Designing a minibinder against a Crp/Fnr family regulator from Sebaldella

The binder covers a patch of strands and neighbouring loops on this Crp/Fnr family transcriptional regulator from Sebaldella, where exposed hydrophobic side chains sit among acidic and basic ones. All structures here are models, and every gain, loss or tie in binding is computed rather than measured.

Target sequence: MELLNTLKNISIFKDMNTEEIKQIILKLNYKIKKYKKDETIYFRGDKINYALINLSGELYSEMQKYNGDVIEVGIIKTHELFASAFIFGDSNTTPVDVVARTDCEILSLEKEKLLECMQENKKFLNNFLDEISNKSQFLSKRLWFNFVNKSIEDKIIDYIEQNSKDNIIHFRPSISEISRRFGVTRPSLSREISNLCSRGVLQRIGKNKYNINRREFEKI

Starting binder, 90 residues: RTAVLYDPLVNVRVTQRDGELTVTARAAGQPDPDGADRFRDPELRARAKELILEAIRRVAPDLPVEEVEETPDALVFDVDGRRLTARIQN

Here is the predicted structure of the unmutated complex.
């Protein structure tokens, strides 16, 4: 299959003709690697120095829960660019495994070559910025939707996981402010905290301070 | 069933589907799309053997498993009388 025709379907090459794509791809010095079904492209924690294009087949992403079970958290479709957000910025490791669902071919684009092409081609620079921006906008919308639809208990669990120290959680600056941040009423937040206490998950040790029963907390 | 084991030297994934096992083992850290074979490192090979056996036992605890062969390109295991070939790449 003609690689240049395939690349026209890829977000960073949008609105480019065959000759424009050819000039860019020659400078990128790309590599193609084949994977068999169930082979792993990335393990969690792998350092990412390449943007990747799924040329054929389907991939999925997967996370391991604390108990060792794995869950699928995303799909990478044919012709999708991925890993692009992790080659820049301060966090350059994958938080998930990436696994081949089918036999697939992956085109890799080295960071330094991407930067050189962006310097030389404004359309390519704009396309790459659009790619990152669109993914950021999509994730922001999804996070807001999930936040609005989470139960109060789930929001408290997330708060505890993000803010506890030494098995103690302090709800700061106040229950009133936290309820506002959660998008719920203060009485309903107070009621759910009390429910966690009655279930033995939390034990009150002071004003807005609770000891976490780690054994019971891990059950929920 | 899937077992994934993360290790400072080598990461291992074993998946069982319809009675068949698939093994992926790769040096931890920085994957190299050039496909350079790092399996020649004896420390990495020894750790990979341990992790692959552990992962197979997690996925298929009722099946006897042992290493039966090692080549420059592969580790071969016997799982309930059937050969399973695994190698570390990248």
């Amino acid at each position: 299959m003609e690689l240049l025709n395939t690349l026209k379907n890829i977000s960073i090459f949008k609105d480019m003709n065959t000759e424009e794509i050819k000039q860019i791809i020659l400078k990128l010095n790309y590599k193609i690697k084949k994977y068999k079904k169930d082979e792993t492209i990335y393990f969690r924690g792998d350092k990412i120095n390449y943007a990747l294009i799924n040329l054929s087949g389907e991939l999925y992403s997967e996370m391991q829960k604390y108990n060792g079970d794995v869950i699928e958290v995303g799909i990478i479709k044919t012709h999708e660019l991925f890993a692009s957000a992790f080659i820049f910025g301060d966090s350059n490791t994958t938080p998930v495994d990436v696994v081949a669902r089918t036999d697939c071919e992956i085109l890799s684009l080295e960071k330094e070559k991407l930067l050189e092409c962006m310097q030389e081609n404004k359309k390519f620079l704009n396309n790459f910025l659009d790619e990152i921006s669109n993914k950021s906008q999509f994730l922001s919308k999804r996070l807001w939707f999930n936040f609005v639809n989470k139960s109060i208990e789930d929001k408290i669990i997330d708060y505890i996981e993000q803010n506890s120290k030494d098995n103690i959680i302090h709800f700061r600056p106040s229950i009133s402010e936290i309820s506002r941040r959660f998008g719920v009423t203060r009485p309903s937040l107070s009621r759910e905290i009390s429910n966690l206490c009655s279930r033995g998950v939390l034990q009150r040790i002071g004003k807005n301070k609770y000891n976490i029963n780690r054994r019971e907390f891990e059950k929920i | 069933r899937t077992a994934v084991l993360y290790d400072p030297l080598v990461n291992v994934r074993v998946t069982q589907r319809d009675g068949e096992l698939t093994v992926t083992a790769r040096a931890a850290g920085q994957p190299d799309p050039d496909g350079a074979d790092r399996f020649r490192d004896p420390e990495l090979r020894a750790r990979a053997k341990e992790l692959i056996l552990e992962a197979i036992r997690r996925v298929a605890p009722d099946l006897p498993v042992e290493e039966v062969e090692e080549t420059p390109d592969a580790l071969v295991f016997d799982v309930d009388g059937r050969r399973l070939t695994a190698r570390i790449q990248n």

The binder approaches with its first three strands and the loop that follows them. Each trial makes its replacements in the baseline, meaning the best design so far.

1. Once Arg13Leu and Pro33Thr are introduced, the predicted interaction weakens sharply. Binder Arg13, on strand 2, lies against target Phe43 and Val99 and forms salt bridges with Glu62 and Asp97, while loop residue Pro33 rests on target Tyr50. The variant has no reliable docked model. Leucine cannot pair with those acids, a plausible cause, though the proline is gone too.

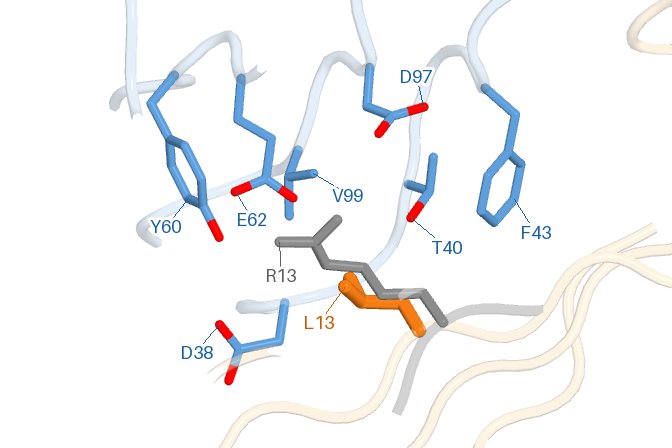
Arg13Leu near target Phe43, Glu62 and Asp97, with the old side chain gray, the new one orange and target residues blue. Dashes in these pictures mark polar contacts in a single prediction; some don't hold up in repeat predictions, and the text doesn't count them.

2. If Gln30Asn and Arg40Ala are tested, they should come out ahead of the baseline. In the binder's loop, Gln30 only grazes target Lys47 and Asn49, whereas the shorter asparagine packs on Lys47 and hydrogen-bonds to Asn49. That may explain the gain, since binder position 40 has no lasting contact either way. Binder Asp34 loses its salt bridge to target Lys31. Both replacements carry forward.

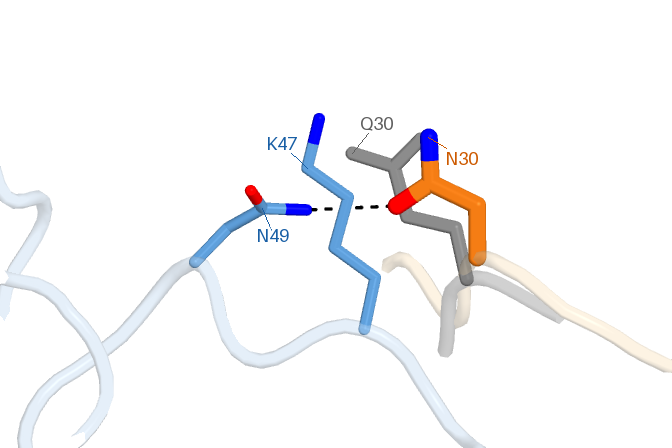
Gln30Asn beside target Lys47 and Asn49.

3. In the Arg13Lys, Glu67Leu variant, predicted recognition of the target is poorer than in the baseline. Lysine keeps target Phe43 and Glu62 but drops arginine's hydrogen bond to Thr40 and salt bridge to Asp97, perhaps because its smaller head spans fewer partners in this pose. Binder position 67, on strand 4, stays off the interface.

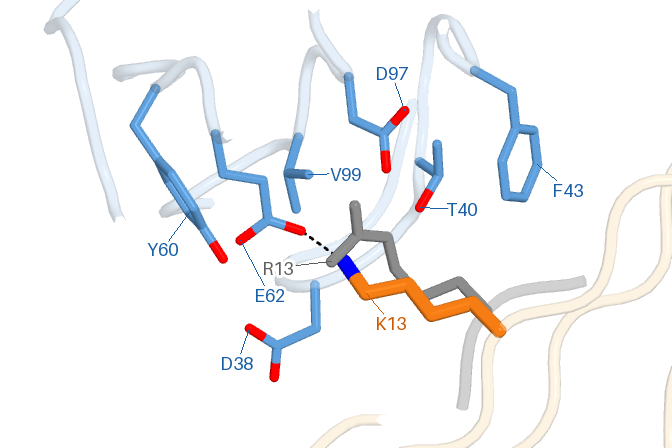
Arg13Lys among target Thr40, Phe43, Glu62 and Asp97.

4. Swapped into the baseline, Arg13Lys, Thr15Val and Ala25Val badly impair modelled binding. Lysine again misses target Thr40 and Asp97. On strand 2, Val15 loses the threonine's packing against target Asp38, and binder Thr22 slips off that residue too. Position 25 makes no steady target contact, so any effect of its added bulk is presumably indirect.

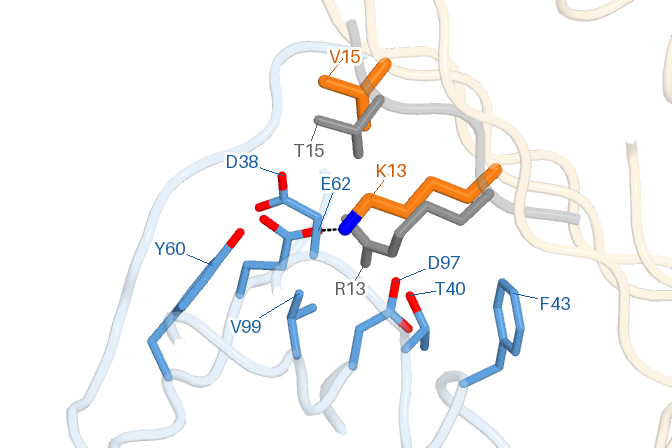
Arg13Lys and Thr15Val with target Asp38, Phe43, Glu62 and Asp97.

5. With Arg13Lys and Ile88Leu, the binder is predicted to bind far less tightly. Here lysine retains all of arginine's contacts, and position 88, on strand 6, stays clear of the target. The losses fall on strand 1, where binder Thr2 leaves target Val70, Val4 loses its backbone hydrogen bond to Gln64, and Tyr6 stops packing on Gln64. Contacts at the replaced positions don't explain this.

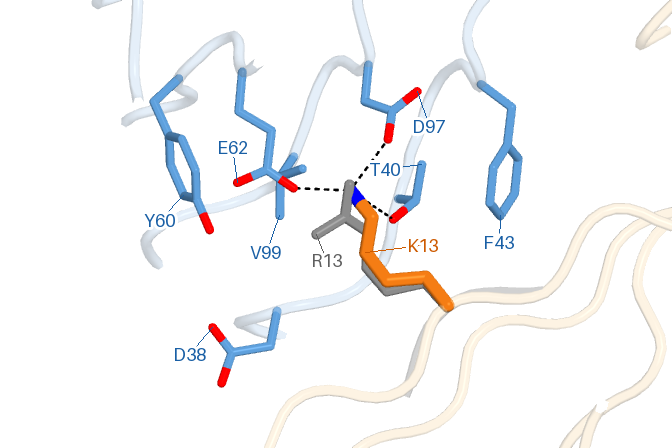
Arg13Lys facing target Thr40, Phe43, Glu62 and Asp97.

6. The Arg13Ile, Asn30Gly, Pro33Val variant's computed engagement with the target fades drastically. No dependable pose emerges. Isoleucine removes the charge facing target Glu62 and Asp97, glycine removes the side chain that meets Lys47 and Asn49, and valine replaces the rigid ring on Tyr50. Any of these could contribute.

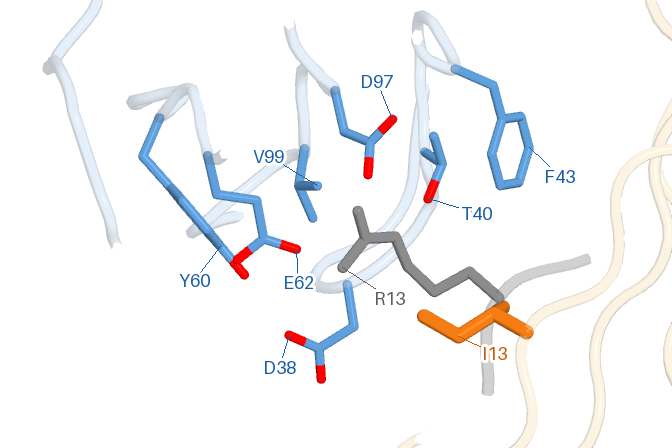
Arg13Ile near target Phe43, Glu62 and Asp97.

7. Once Thr15Val and Leu21Ala are introduced, the modelled interaction strengthens. Valine, similar in shape to threonine, packs on target Asp38 as its predecessor does, and position 21 on strand 3 has no steady contact. Binder Arg13, Thr22 and Asn30 gain packing on target Asp97, Glu39 and Asp46, respectively, although the loop loses hydrogen bonds to Lys47 and Asn49. The smaller alanine may let the binder settle differently, but its effect isn't isolated. Both replacements join the baseline.

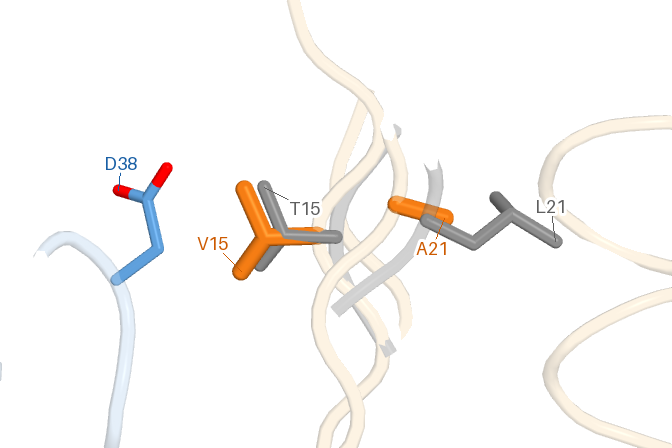
Thr15Val and Leu21Ala, with target Asp38.

8. If Arg13Lys and Glu67Leu are tested on this baseline, they should come out about level with it. Lysine gives up the Thr40 hydrogen bond but keeps target Phe43, Val99, Glu62 and Asp97, and Leu67 remains away from the interface. The same pair hurt in trial 3, so its effect seems to depend on the surrounding binder. Neither replacement is retained.

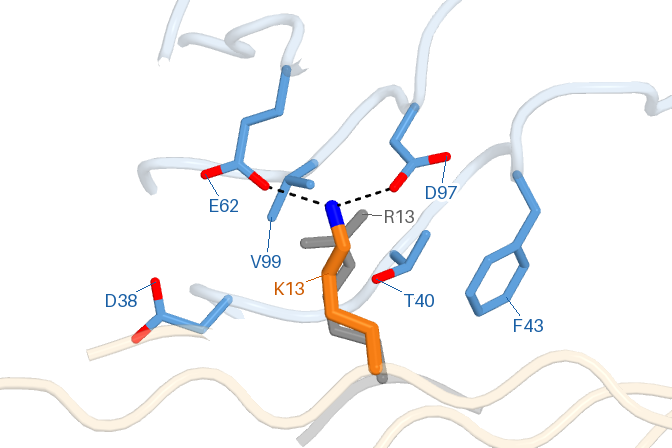
Arg13Lys with target Thr40, Phe43, Glu62, Asp97 and Val99.

9. In the Arg13Lys, Ala36Pro, Gln89Ser variant, predicted recognition improves over the baseline. Lysine behaves as in trial 8. Pro36 has no steady target contact, and Ser89 loses glutamine's faint touch on target Lys33. Binder Asn30 gains a hydrogen bond to the target's Gly45 backbone, while Arg17 gains one to Tyr60 and trades an unfavourable neighbour, Lys37, for another, Arg101. Proline may stiffen the loop helpfully, though credit can't be assigned. All three carry forward.

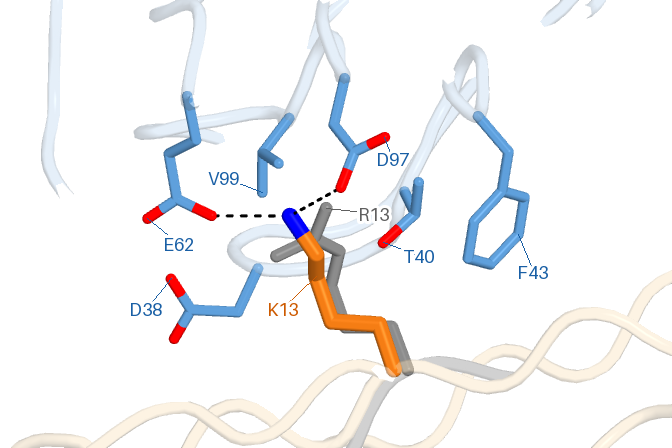
Arg13Lys beside target Phe43, Glu62, Asp97 and Val99.

10. Swapped into the baseline, Lys13Arg and Arg26Tyr severely impair predicted binding. Arginine at 13 keeps lysine's contacts and regains target Thr40, so suspicion falls on strand 3. There, binder Arg26 hydrogen-bonds to the backbone of target Thr40 and Ile41. Tyrosine keeps the Thr40 bond and the packing on Phe43 but misses Ile41, probably because a lone hydroxyl can't match arginine's spread of donors.

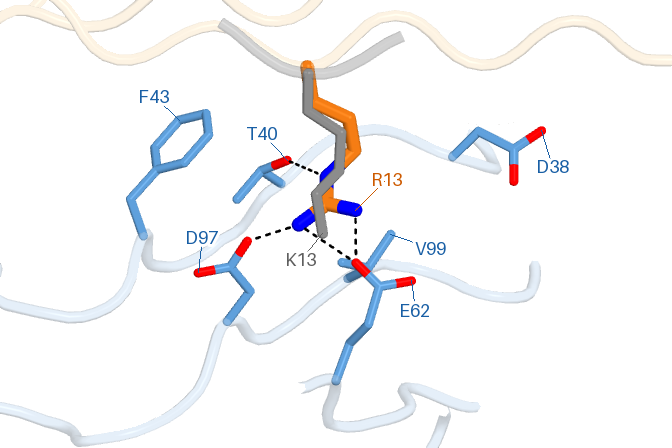
Lys13Arg among target Thr40, Phe43, Glu62 and Asp97.

11. With Arg17Gln and Asn30Thr, the modelled binder holds the target much less tightly. Neutral Gln17, on strand 2, loses the salt bridge to target Asp38 and the hydrogen bond to Tyr60. Thr30 merely brushes the loop where asparagine bonds to the Gly45 and Lys47 backbone. Binder Lys13 also loses target Asp97, and new contacts from binder Gly29 and Pro31 apparently don't compensate.

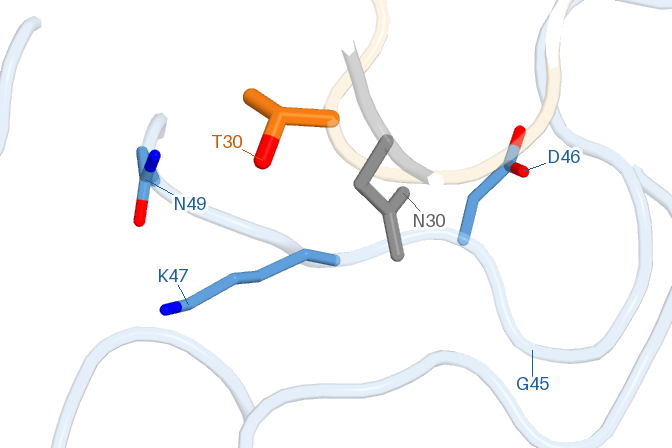
Asn30Thr by target Gly45, Asp46, Lys47 and Asn49.

12. The Tyr6Phe, Val12Leu variant's predicted engagement falls steeply. Binder Tyr6, on strand 1, packs against target Phe43, Arg44, Gln64 and Asp97 and hydrogen-bonds to Asp97, while Val12 only skims Phe43. The variant can't be placed with confidence. Losing the tyrosine hydroxyl is a likely cause, although the larger leucine could also disturb the binder's sheet.

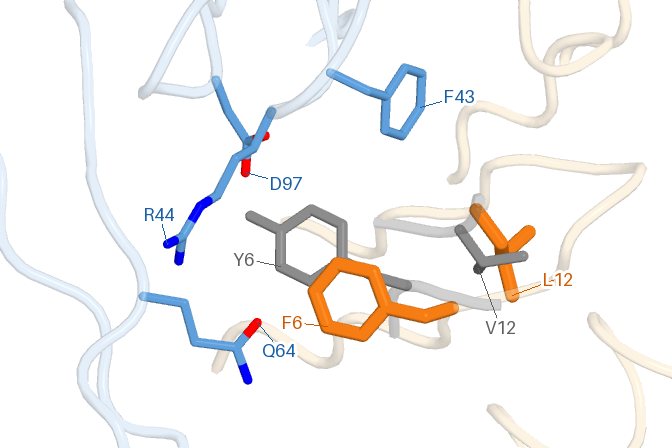
Tyr6Phe and Val12Leu with target Phe43, Arg44, Gln64 and Asp97.

13. Once Lys13Arg, Thr22Val and Asn30Gln are introduced, the computed interaction weakens greatly. Arg13 again adds the bond to target Thr40, and Val22 on strand 3 extends its packing from Asp38 to Glu39. Gln30 still touches target Lys47 but loses Asp46 and the backbone hydrogen bonds. Its extra methylene may misplace the amide, in line with trial 2, though valine beside acidic residues could also carry a cost.

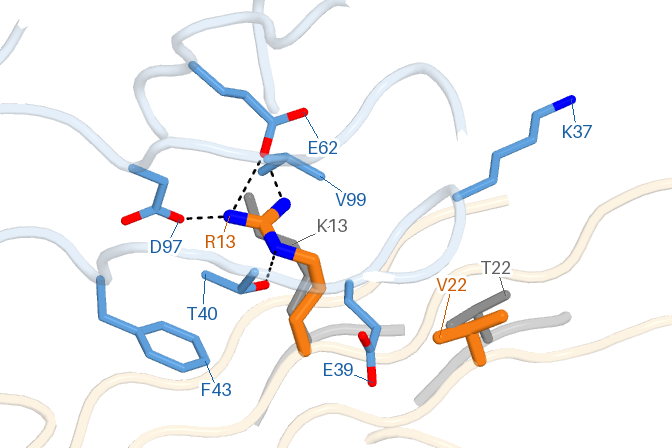
Lys13Arg and Thr22Val with target Glu39, Thr40, Phe43, Glu62 and Asp97.

14. If Lys13Tyr and Arg17Lys are tested, they should land far behind the baseline. No trustworthy complex results. Tyrosine can't replace the salt bridges to target Glu62 and Asp97, echoing the other uncharged residues tried at 13. Lys17 keeps its charge but may not reach Asp38 and Tyr60 as arginine does.

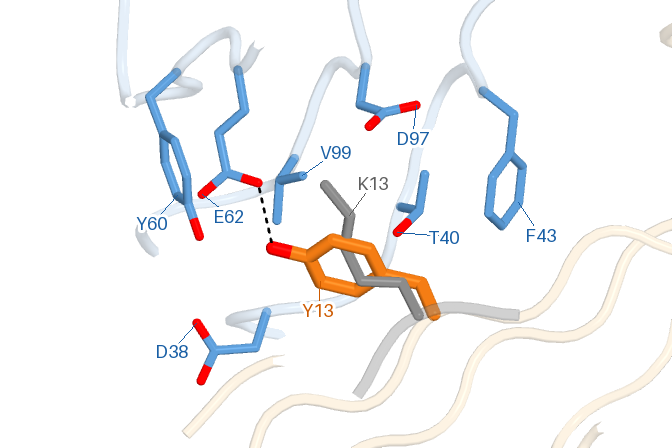
Lys13Tyr near target Phe43, Glu62 and Asp97.

15. In the Tyr6Ala, Val12Ala, Asn30Ala variant, predicted recognition is far poorer than in the baseline. The pose is too uncertain to read. The alanines remove the ring and hydroxyl that meet target Phe43 and Asp97, along with the amide that holds Gly45 and Lys47. Trimming Val12 might also destabilise strand 2.

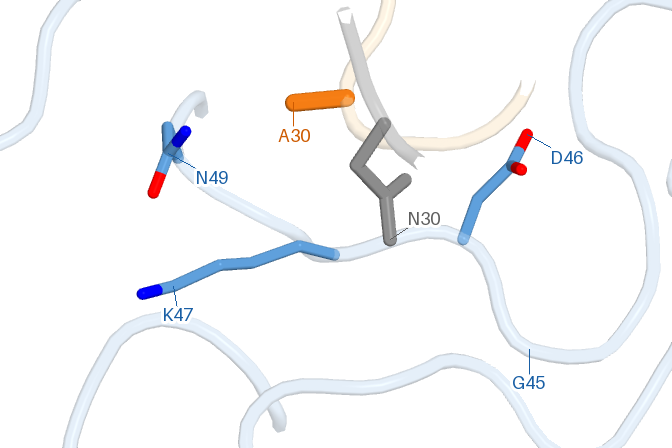
Asn30Ala beside target Gly45, Asp46 and Lys47.

16. Swapped into the baseline, Thr24Asn and Asn30Ile are expected to impair binding heavily. Binder Thr24, on strand 3, hydrogen-bonds to the target's Thr40 backbone and packs on Thr40 and Phe43, whereas asparagine hardly reaches the surface. Ile30 keeps packing on target Lys47, but its side chain can't hydrogen-bond. Binder Lys13 and Val15 lose packing too, suggesting a wider shift.

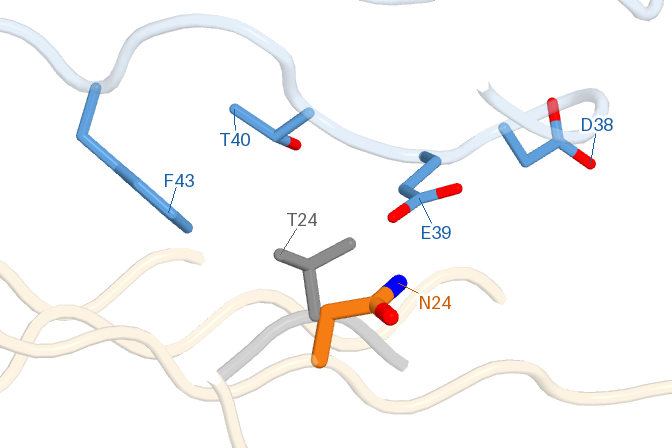
Thr24Asn with target Asp38, Glu39, Thr40 and Phe43.

The best design overall comes from trial 9 and carries Arg13Lys, Thr15Val, Leu21Ala, Gln30Asn, Ala36Pro, Arg40Ala and Gln89Ser. It is predicted to bind far better than the start, with a confidently modelled interface.

Final sequence: RTAVLYDPLVNVKVVQRDGEATVTARAAGNPDPDGPDRFADPELRARAKELILEAIRRVAPDLPVEEVEETPDALVFDVDGRRLTARISN

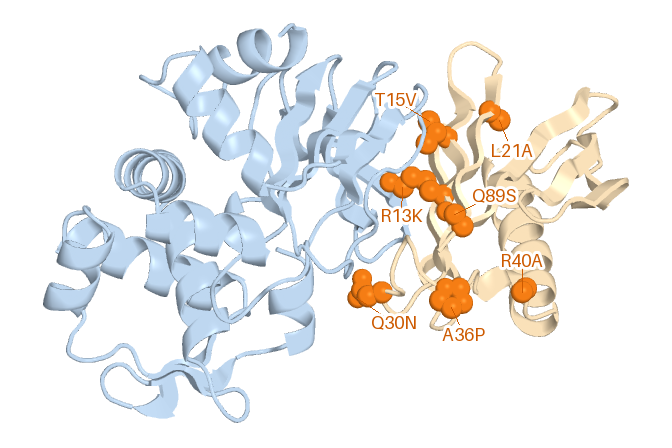
The final complex, with the target pale blue, the binder pale orange and side chains that differ from the start as orange spheres.

The predictions favor a binder that surrounds target Phe43, here with Val4, Tyr6, Asn11, Lys13, Thr24 and Arg26, while satisfying the polar groups nearby. Position 13 needs a long, positive side chain for target Glu62 and Asp97; lysine or arginine can serve, depending on context. Tyrosine at 6 supplies both packing and a hydrogen bond to Asp97, and arginine at 17 suits Asp38 and Tyr60. Threonine at 24, arginine at 26 and asparagine at 30 match the exposed backbone of the target's loop, while strand 1 holds Gln64 and Val70.

The models argue against uncharged residues at 13, removing the hydroxyl at 6, and replacing the hydrogen-bonding side chains at 17, 24, 26 or 30. Positions away from the interface, such as 25 and 88, can't be assumed safe to change either. Every trial combines replacements, so these individual preferences remain inferences.